Interviewer: One histidine stands out at this site, a polar ring among hydrophobic side chains. It belongs to our target, a eukaryotic peptidyl-prolyl cis-trans isomerase with this sequence: MYASSLFVDMTRSKDEALDLIKKYKQQIEAGEYTFEELARTESDCSSAHSGGDLNFFSRGQMQKPFEDAAFKLEIGEMCGPVYTDSGIHLIKRIA

The binder is a nanobody, numbered sequentially rather than by an antibody scheme, and it starts as: QVQLQESGGGLVQPGGSLRLSCAASGTSISLASIGWYRQAPGKERELVASISSKGRINYAESVEGRFTISRDNVKNTLYLQMNSLKPEDTAMYYCRDLFPGSWGQGTQVTVSS

Folding the sequences together gives this model.
Amino acid sequence: MYASSLFVDMTRSKDEALDLIKKYKQQIEAGEYTFEELARTESDCSSAHSGGDLNFFSRGQMQKPFEDAAFKLEIGEMCGPVYTDSGIHLIKRIA
Amino acid sequence: QVQLQESGGGLVQPGGSLRLSCAASGTSISLASIGWYRQAPGKERELVASISSKGRINYAESVEGRFTISRDNVKNTLYLQMNSLKPEDTAMYYCRDLFPGSWGQGTQVTVSS
């Protein structure tokens, strides 16, 4: 599985993180920004510097809620909000 | 893969201080959102402090003003300075990248008079 993540840290505030994720999802769906553009500027994951690119990963490597959501995606599809124990994601399947 | 090694725990008296260290490998600590968690006997793991990849710092209410999270990018090491320690701070302390969420082995902190 090859996917990207836009991760918003919710350790400070879950409601703020959710509001941000909803905003980013809407901006991407409206074509205002690409997933990669927003991930580069807004994501709290180290993959932000590569537009959210996580490269290839197998089952068992990511937190379960992230894994389950990612493996349901078709190539090019995005999903979210997806909750993990420290934040909220948009996930985009690359391959 | 990210690997994390905690150290610096021990036995201290109430009001004392300790500094925990977390040596990271497999990633640059300056690029990761990473934090300290703790687990007291019979309790769930709880977040104590975190520093985001962009430098945002967050503390649990119970430790704010007493604990300081920091990182040394040259040594690739995360720190937790713990001051004014209380018996309720007794726990196993873990460092963890916040996503994808790798756990270290932990270091025991015991605060007892």

How do the two meet?

Designer: Every structure here is modelled, and every effect on binding comes from a calculation rather than a measurement. The binder's Phe99, in CDR3, sits against that histidine, His89, in a pocket also lined by the target's Phe7, Leu54, Met62 and Phe66. CDR1 and CDR2 meet a more polar surface around the target's Thr11, Arg12, Asp44 and Ser46.

Interviewer: What does P100S do in CDR3?

Designer: Predicted binding is essentially unchanged, so the starting sequence remains the working design. Proline rests against the target's Met62, and its backbone hydrogen-bonds to Gln63, whereas serine only grazes Gln63. Small rearrangements around the binder's Ser33 and Ser50 may offset the loss.

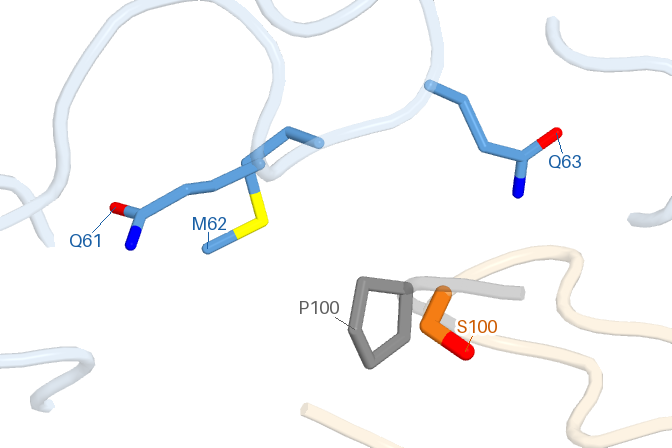
P100S beside the target's Gln61, Met62 and Gln63, with the old side chain gray, the new one orange and target residues blue. In every panel, a dashed line is a polar contact in that particular model; some don't hold up in repeat predictions, and the text doesn't count them.

Interviewer: And L31G, in CDR1?

Designer: Predicted affinity is higher, and this variant becomes the working design. Leucine lies against the target's Ser46 and His49, with a backbone hydrogen bond to Ser46, while glycine makes little contact. The binder's Ala32 now meets Ser46, and its Ser33 trades a hydrogen bond to the target's Asp44 for one to Asp9, although binder Asn58 and Leu98 also lose hydrogen bonds. Glycine's flexibility may let the loop settle better.

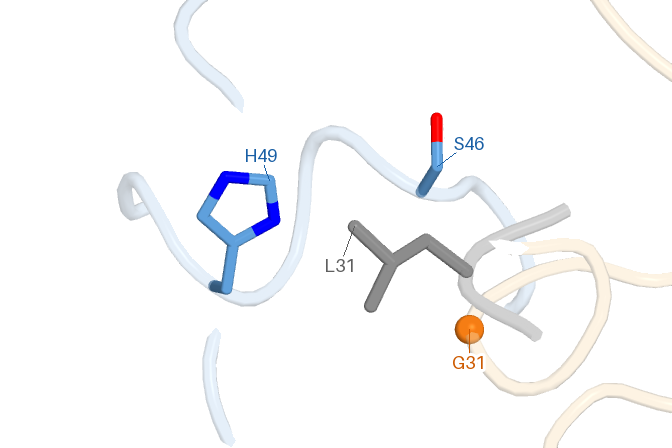
L31G with the target's Ser46 and His49.

Interviewer: How does A32K fare next door?

Designer: It scores far below the working design. Alanine fits against the target's Cys45 and Ser46, where a long, charged lysine may have no room. That is an inference, since the variant cannot be placed reliably on the target.

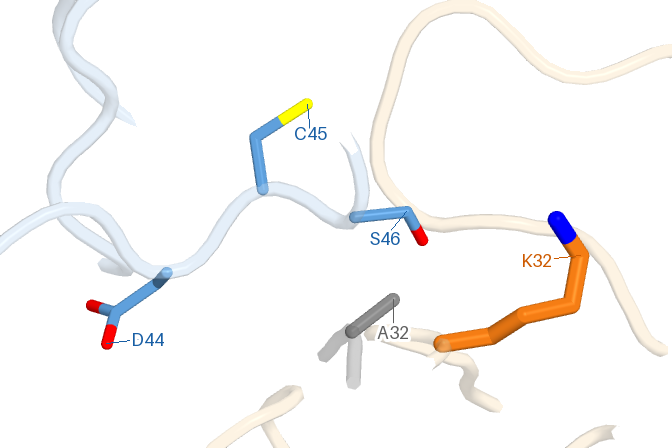
A32K with the target's Asp44, Cys45 and Ser46.

Interviewer: What about S53G in CDR2?

Designer: It scores about level and is not kept. Serine touches and hydrogen-bonds to the target's Asp44. Glycine bonds to that residue through its backbone, and the binder's Lys54 gains contact with the target's Glu42, which together may compensate.

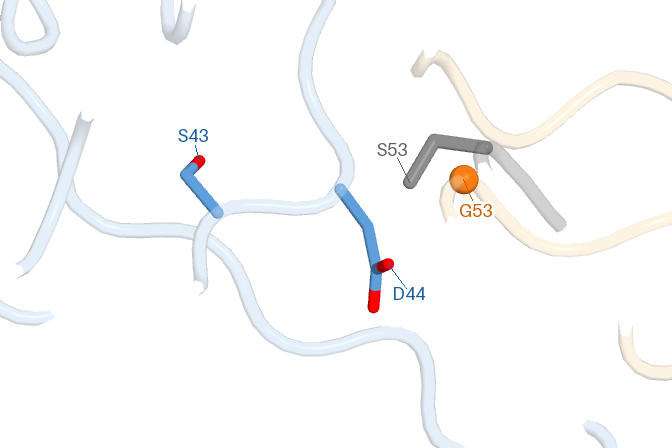
S53G with the target's Ser43 and Asp44.

Interviewer: What happens with F99Y?

Designer: Predicted binding is sharply reduced, and no dependable model of the complex emerges. Tyrosine adds only a hydroxyl, but the largely hydrophobic pocket around the target's Phe7, Leu54 and Phe66 may lack the space or a hydrogen-bond partner for it.

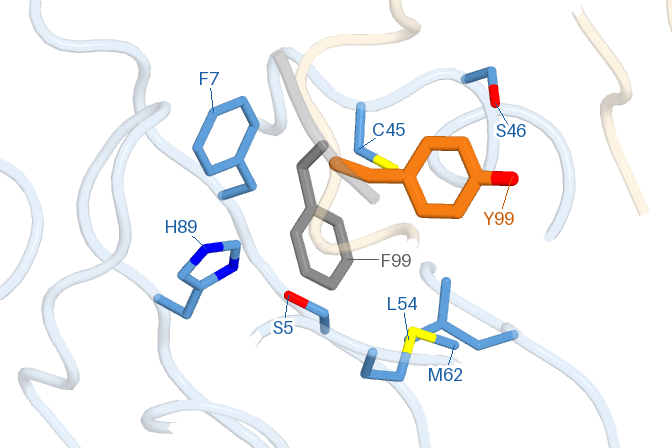
F99Y with target residues including Phe7, Leu54, Met62 and His89.

Interviewer: And L98V, just before it in CDR3?

Designer: Predicted affinity is much lower. Leucine lies across the target's Phe7, Asp9 and Ser86. Valine is shorter and branches nearer the backbone, so it may fit that surface poorly, though its binding geometry is uncertain.

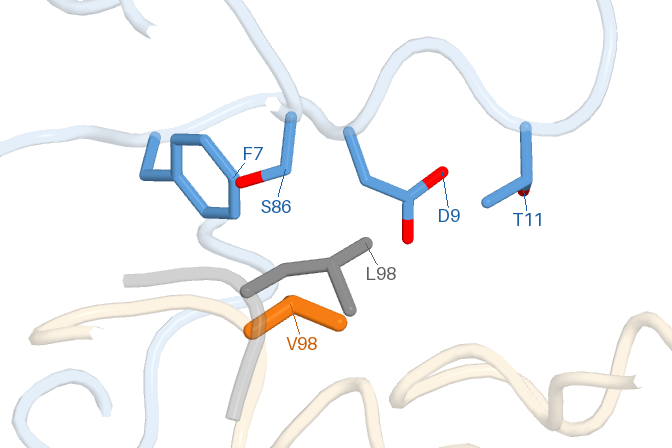
L98V with the target's Phe7, Asp9, Thr11 and Ser86.

Interviewer: How does L98R compare?

Designer: It too scores far below the working design, with no trustworthy placement. The target's Asp9 and Asp85 are nearby, but any attraction to arginine apparently cannot replace leucine's hydrophobic fit against Phe7.

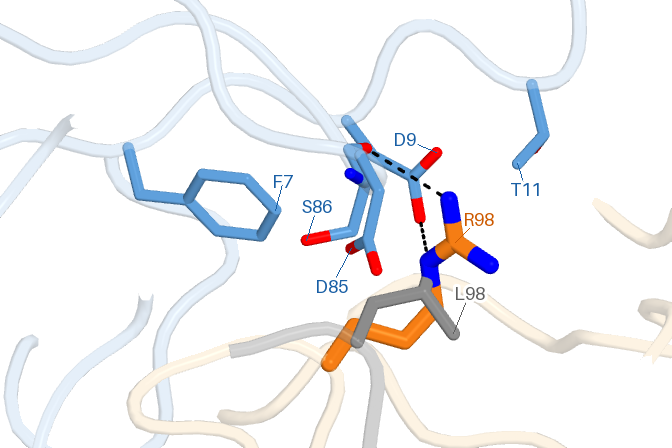
L98R with the target's Phe7, Asp9, Thr11, Asp85 and Ser86.

Interviewer: What does F99I do?

Designer: It is predicted to destabilize the complex severely, and its contacts cannot be read with confidence. Isoleucine is hydrophobic too, so the pocket around the target's Phe7, Phe66 and His89 seems to need phenylalanine's flat shape as well.

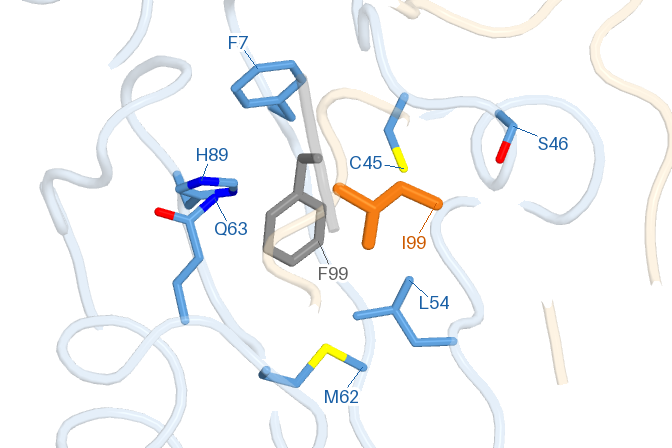
F99I with target residues including Phe7, Leu54, Met62 and His89.

Interviewer: Back in CDR2, what about N58Y?

Designer: Predicted binding is reduced. In the working design, asparagine hydrogen-bonds to the backbone of the target's Thr11 and nestles against Thr11 and Arg12. Tyrosine still touches Thr11 but loses the bond and the Arg12 contact, which probably accounts for the drop.

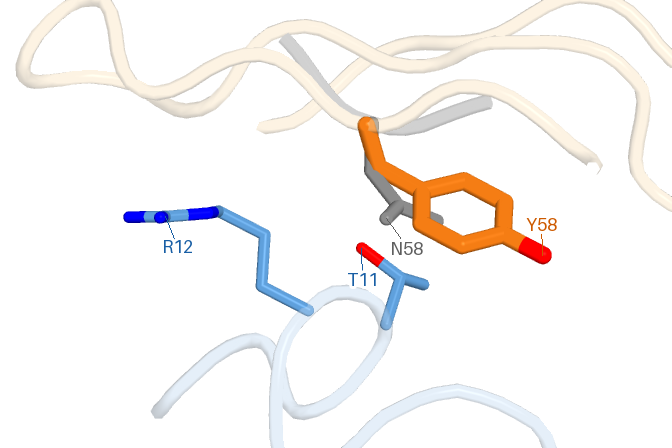
N58Y with the target's Thr11 and Arg12.

Interviewer: And S50G, also in CDR2?

Designer: Predicted affinity is lower. Serine hydrogen-bonds to the target's Thr11, which glycine hardly reaches. The binder's Ser52 and Arg56 gain contact with that threonine, but they apparently cannot make up for the hydroxyl and for losses elsewhere, including a hydrogen bond from binder Tyr37 to target Ser86.

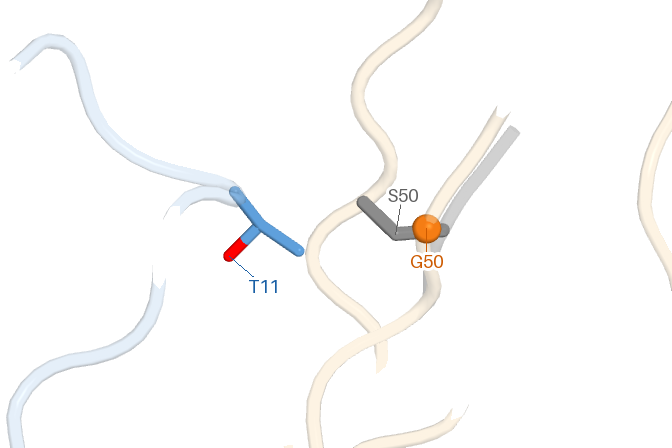
S50G with the target's Thr11.

Interviewer: How does N58D do?

Designer: It scores below the working design. Aspartate gains a salt bridge to the target's Arg12 but gives up the packing and backbone hydrogen bond at Thr11. Asparagine's amide can donate a hydrogen bond, which seems more valuable here than a charge.

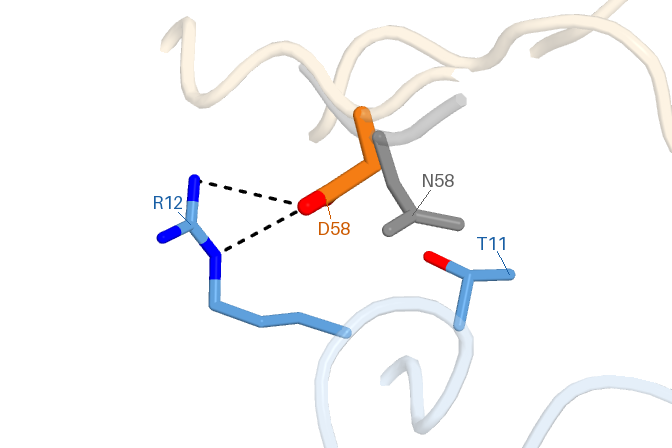
N58D with the target's Thr11 and Arg12.

Interviewer: And N58G?

Designer: Predicted binding is greatly reduced. Glycine has no lasting contact with the target, and the binder's Tyr37 loses its bond to target Ser86. Tyrosine and aspartate each keep hold of either Thr11 or Arg12 on the target, so losing both may explain the larger penalty.

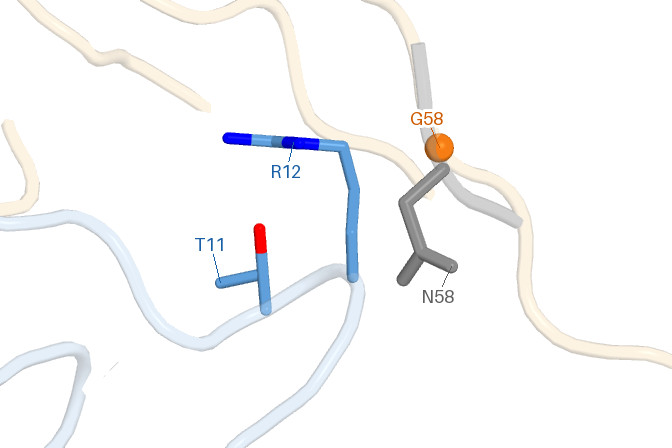
N58G with the target's Thr11 and Arg12.

Interviewer: What comes of S52D in the same loop?

Designer: Predicted affinity is much higher, and the mutation joins L31G in the working design. Serine only brushes the target's Asp9, whereas aspartate packs against it and forms a salt bridge with Arg12. New hydrogen bonds also link binder Thr27 to target Ser46, and the backbone of binder Ser53 to target Asp44. These gains appear to outweigh the repulsion expected from the nearby Asp9 and Asp44.

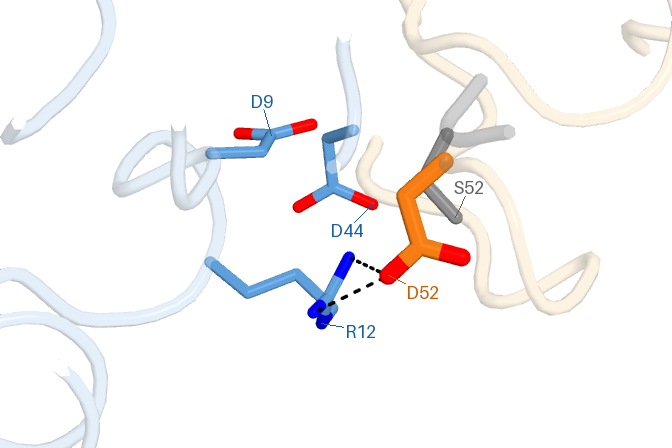
S52D with the target's Asp9, Arg12 and Asp44.

Interviewer: What about I34M in CDR1?

Designer: It is predicted to stabilize the complex, and it is carried forward. Neither side chain makes steady contact with the target, and the binder's Ala32 loses its contact with target Cys45. The contacts do not explain this gain.

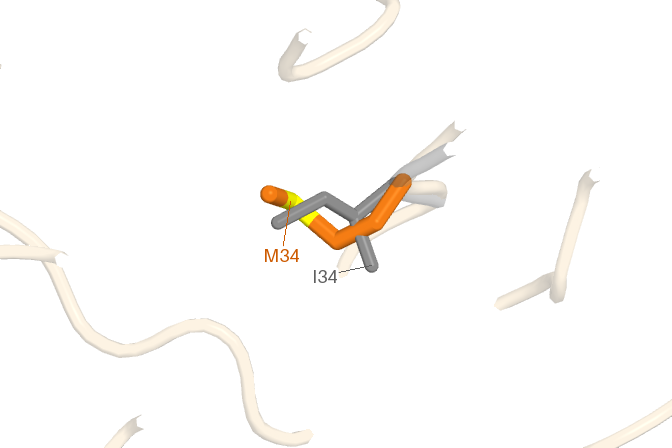
I34M, with no target residue close enough to be drawn.

Interviewer: And S28N, earlier in that loop?

Designer: Predicted binding is about the same, so serine stays. It skims the target's Ser46, and asparagine skims Ser46 and His49, probably too lightly to matter.

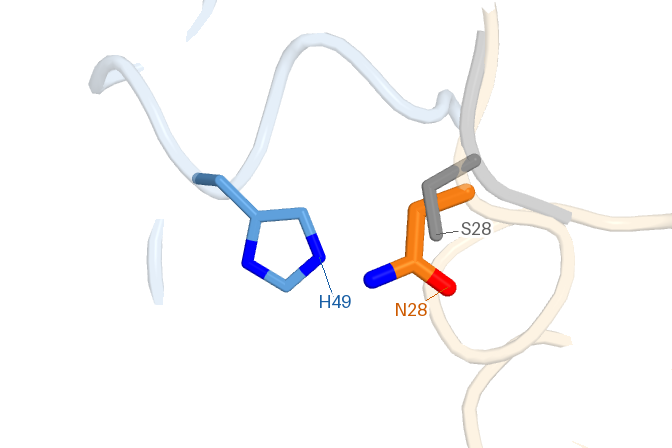
S28N with the target's His49.

Interviewer: What does L98T do?

Designer: The variant scores far below the working design. Threonine touches the target's Phe7 and Ser86 just as leucine does, though binder Asp52 loses its packing against target Asp9. The contacts alone hardly explain so large a drop. Taken with valine and arginine, it suggests that leucine's shape and hydrophobicity matter together.

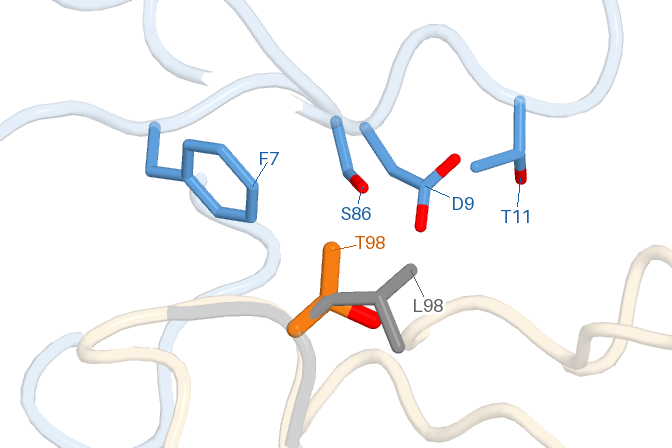
L98T with the target's Phe7, Asp9, Thr11 and Ser86.

Interviewer: How about F99M?

Designer: Predicted affinity is far lower. Methionine reaches the same target residues that phenylalanine now does, Phe7, Cys45, Leu54, Phe66 and His89, while binder Lys54 loses a hydrogen bond to the backbone of target Thr41. A flexible chain may touch the same walls without filling the pocket as a rigid ring does.

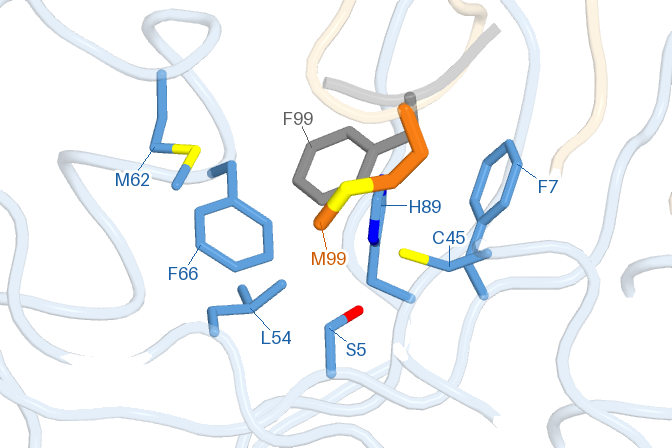
F99M with target residues including Phe7, Cys45, Leu54, Phe66 and His89.

Interviewer: And T27D in CDR1?

Designer: Predicted binding is effectively unchanged, and threonine stays. Both residues hydrogen-bond to the target's Ser46, so the charge seems to add little.

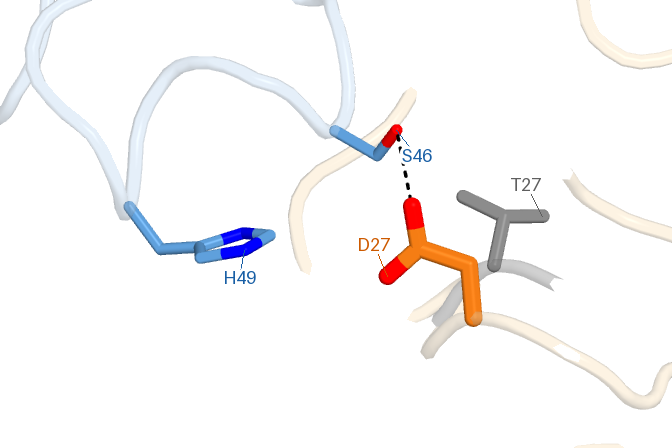
T27D with the target's Ser46 and His49.

Interviewer: Which design comes out best overall?

Designer: L31G/I34M/S52D, which has a confidently modelled interface and much higher predicted affinity than the start. Its sequence is: QVQLQESGGGLVQPGGSLRLSCAASGTSISGASMGWYRQAPGKERELVASIDSKGRINYAESVEGRFTISRDNVKNTLYLQMNSLKPEDTAMYYCRDLFPGSWGQGTQVTVSS

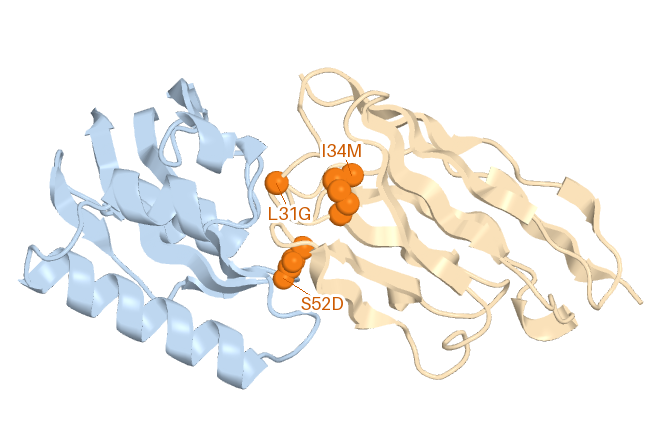
The whole final complex, with the target pale blue, the binder pale orange and the side chains changed by L31G/I34M/S52D as orange spheres.

Interviewer: So what does this target want from a binder?

Designer: In CDR3, the predictions favor Phe99 in the hydrophobic pocket and Leu98 against the target's Phe7 and Ser86. Every replacement tried at either position is very costly, even the conservative ones.

In CDR2, they favor small polar side chains with specific partners: Ser50 and Asn58 hydrogen-bonding to the target's Thr11, and Asp52 pairing with its Arg12. Placement matters, because a salt bridge to that arginine from binder position 58 comes with a net loss.

In CDR1, they favor glycine over leucine at 31, a small alanine at 32 and, for unclear reasons, methionine at 34. Binder positions 27, 28, 53 and 100 tolerate the one substitution tried at each. The predictions argue against lysine at 32, against giving up the hydrogen bonds to the target's Thr11, and against reshaping the binder's Leu98 or Phe99.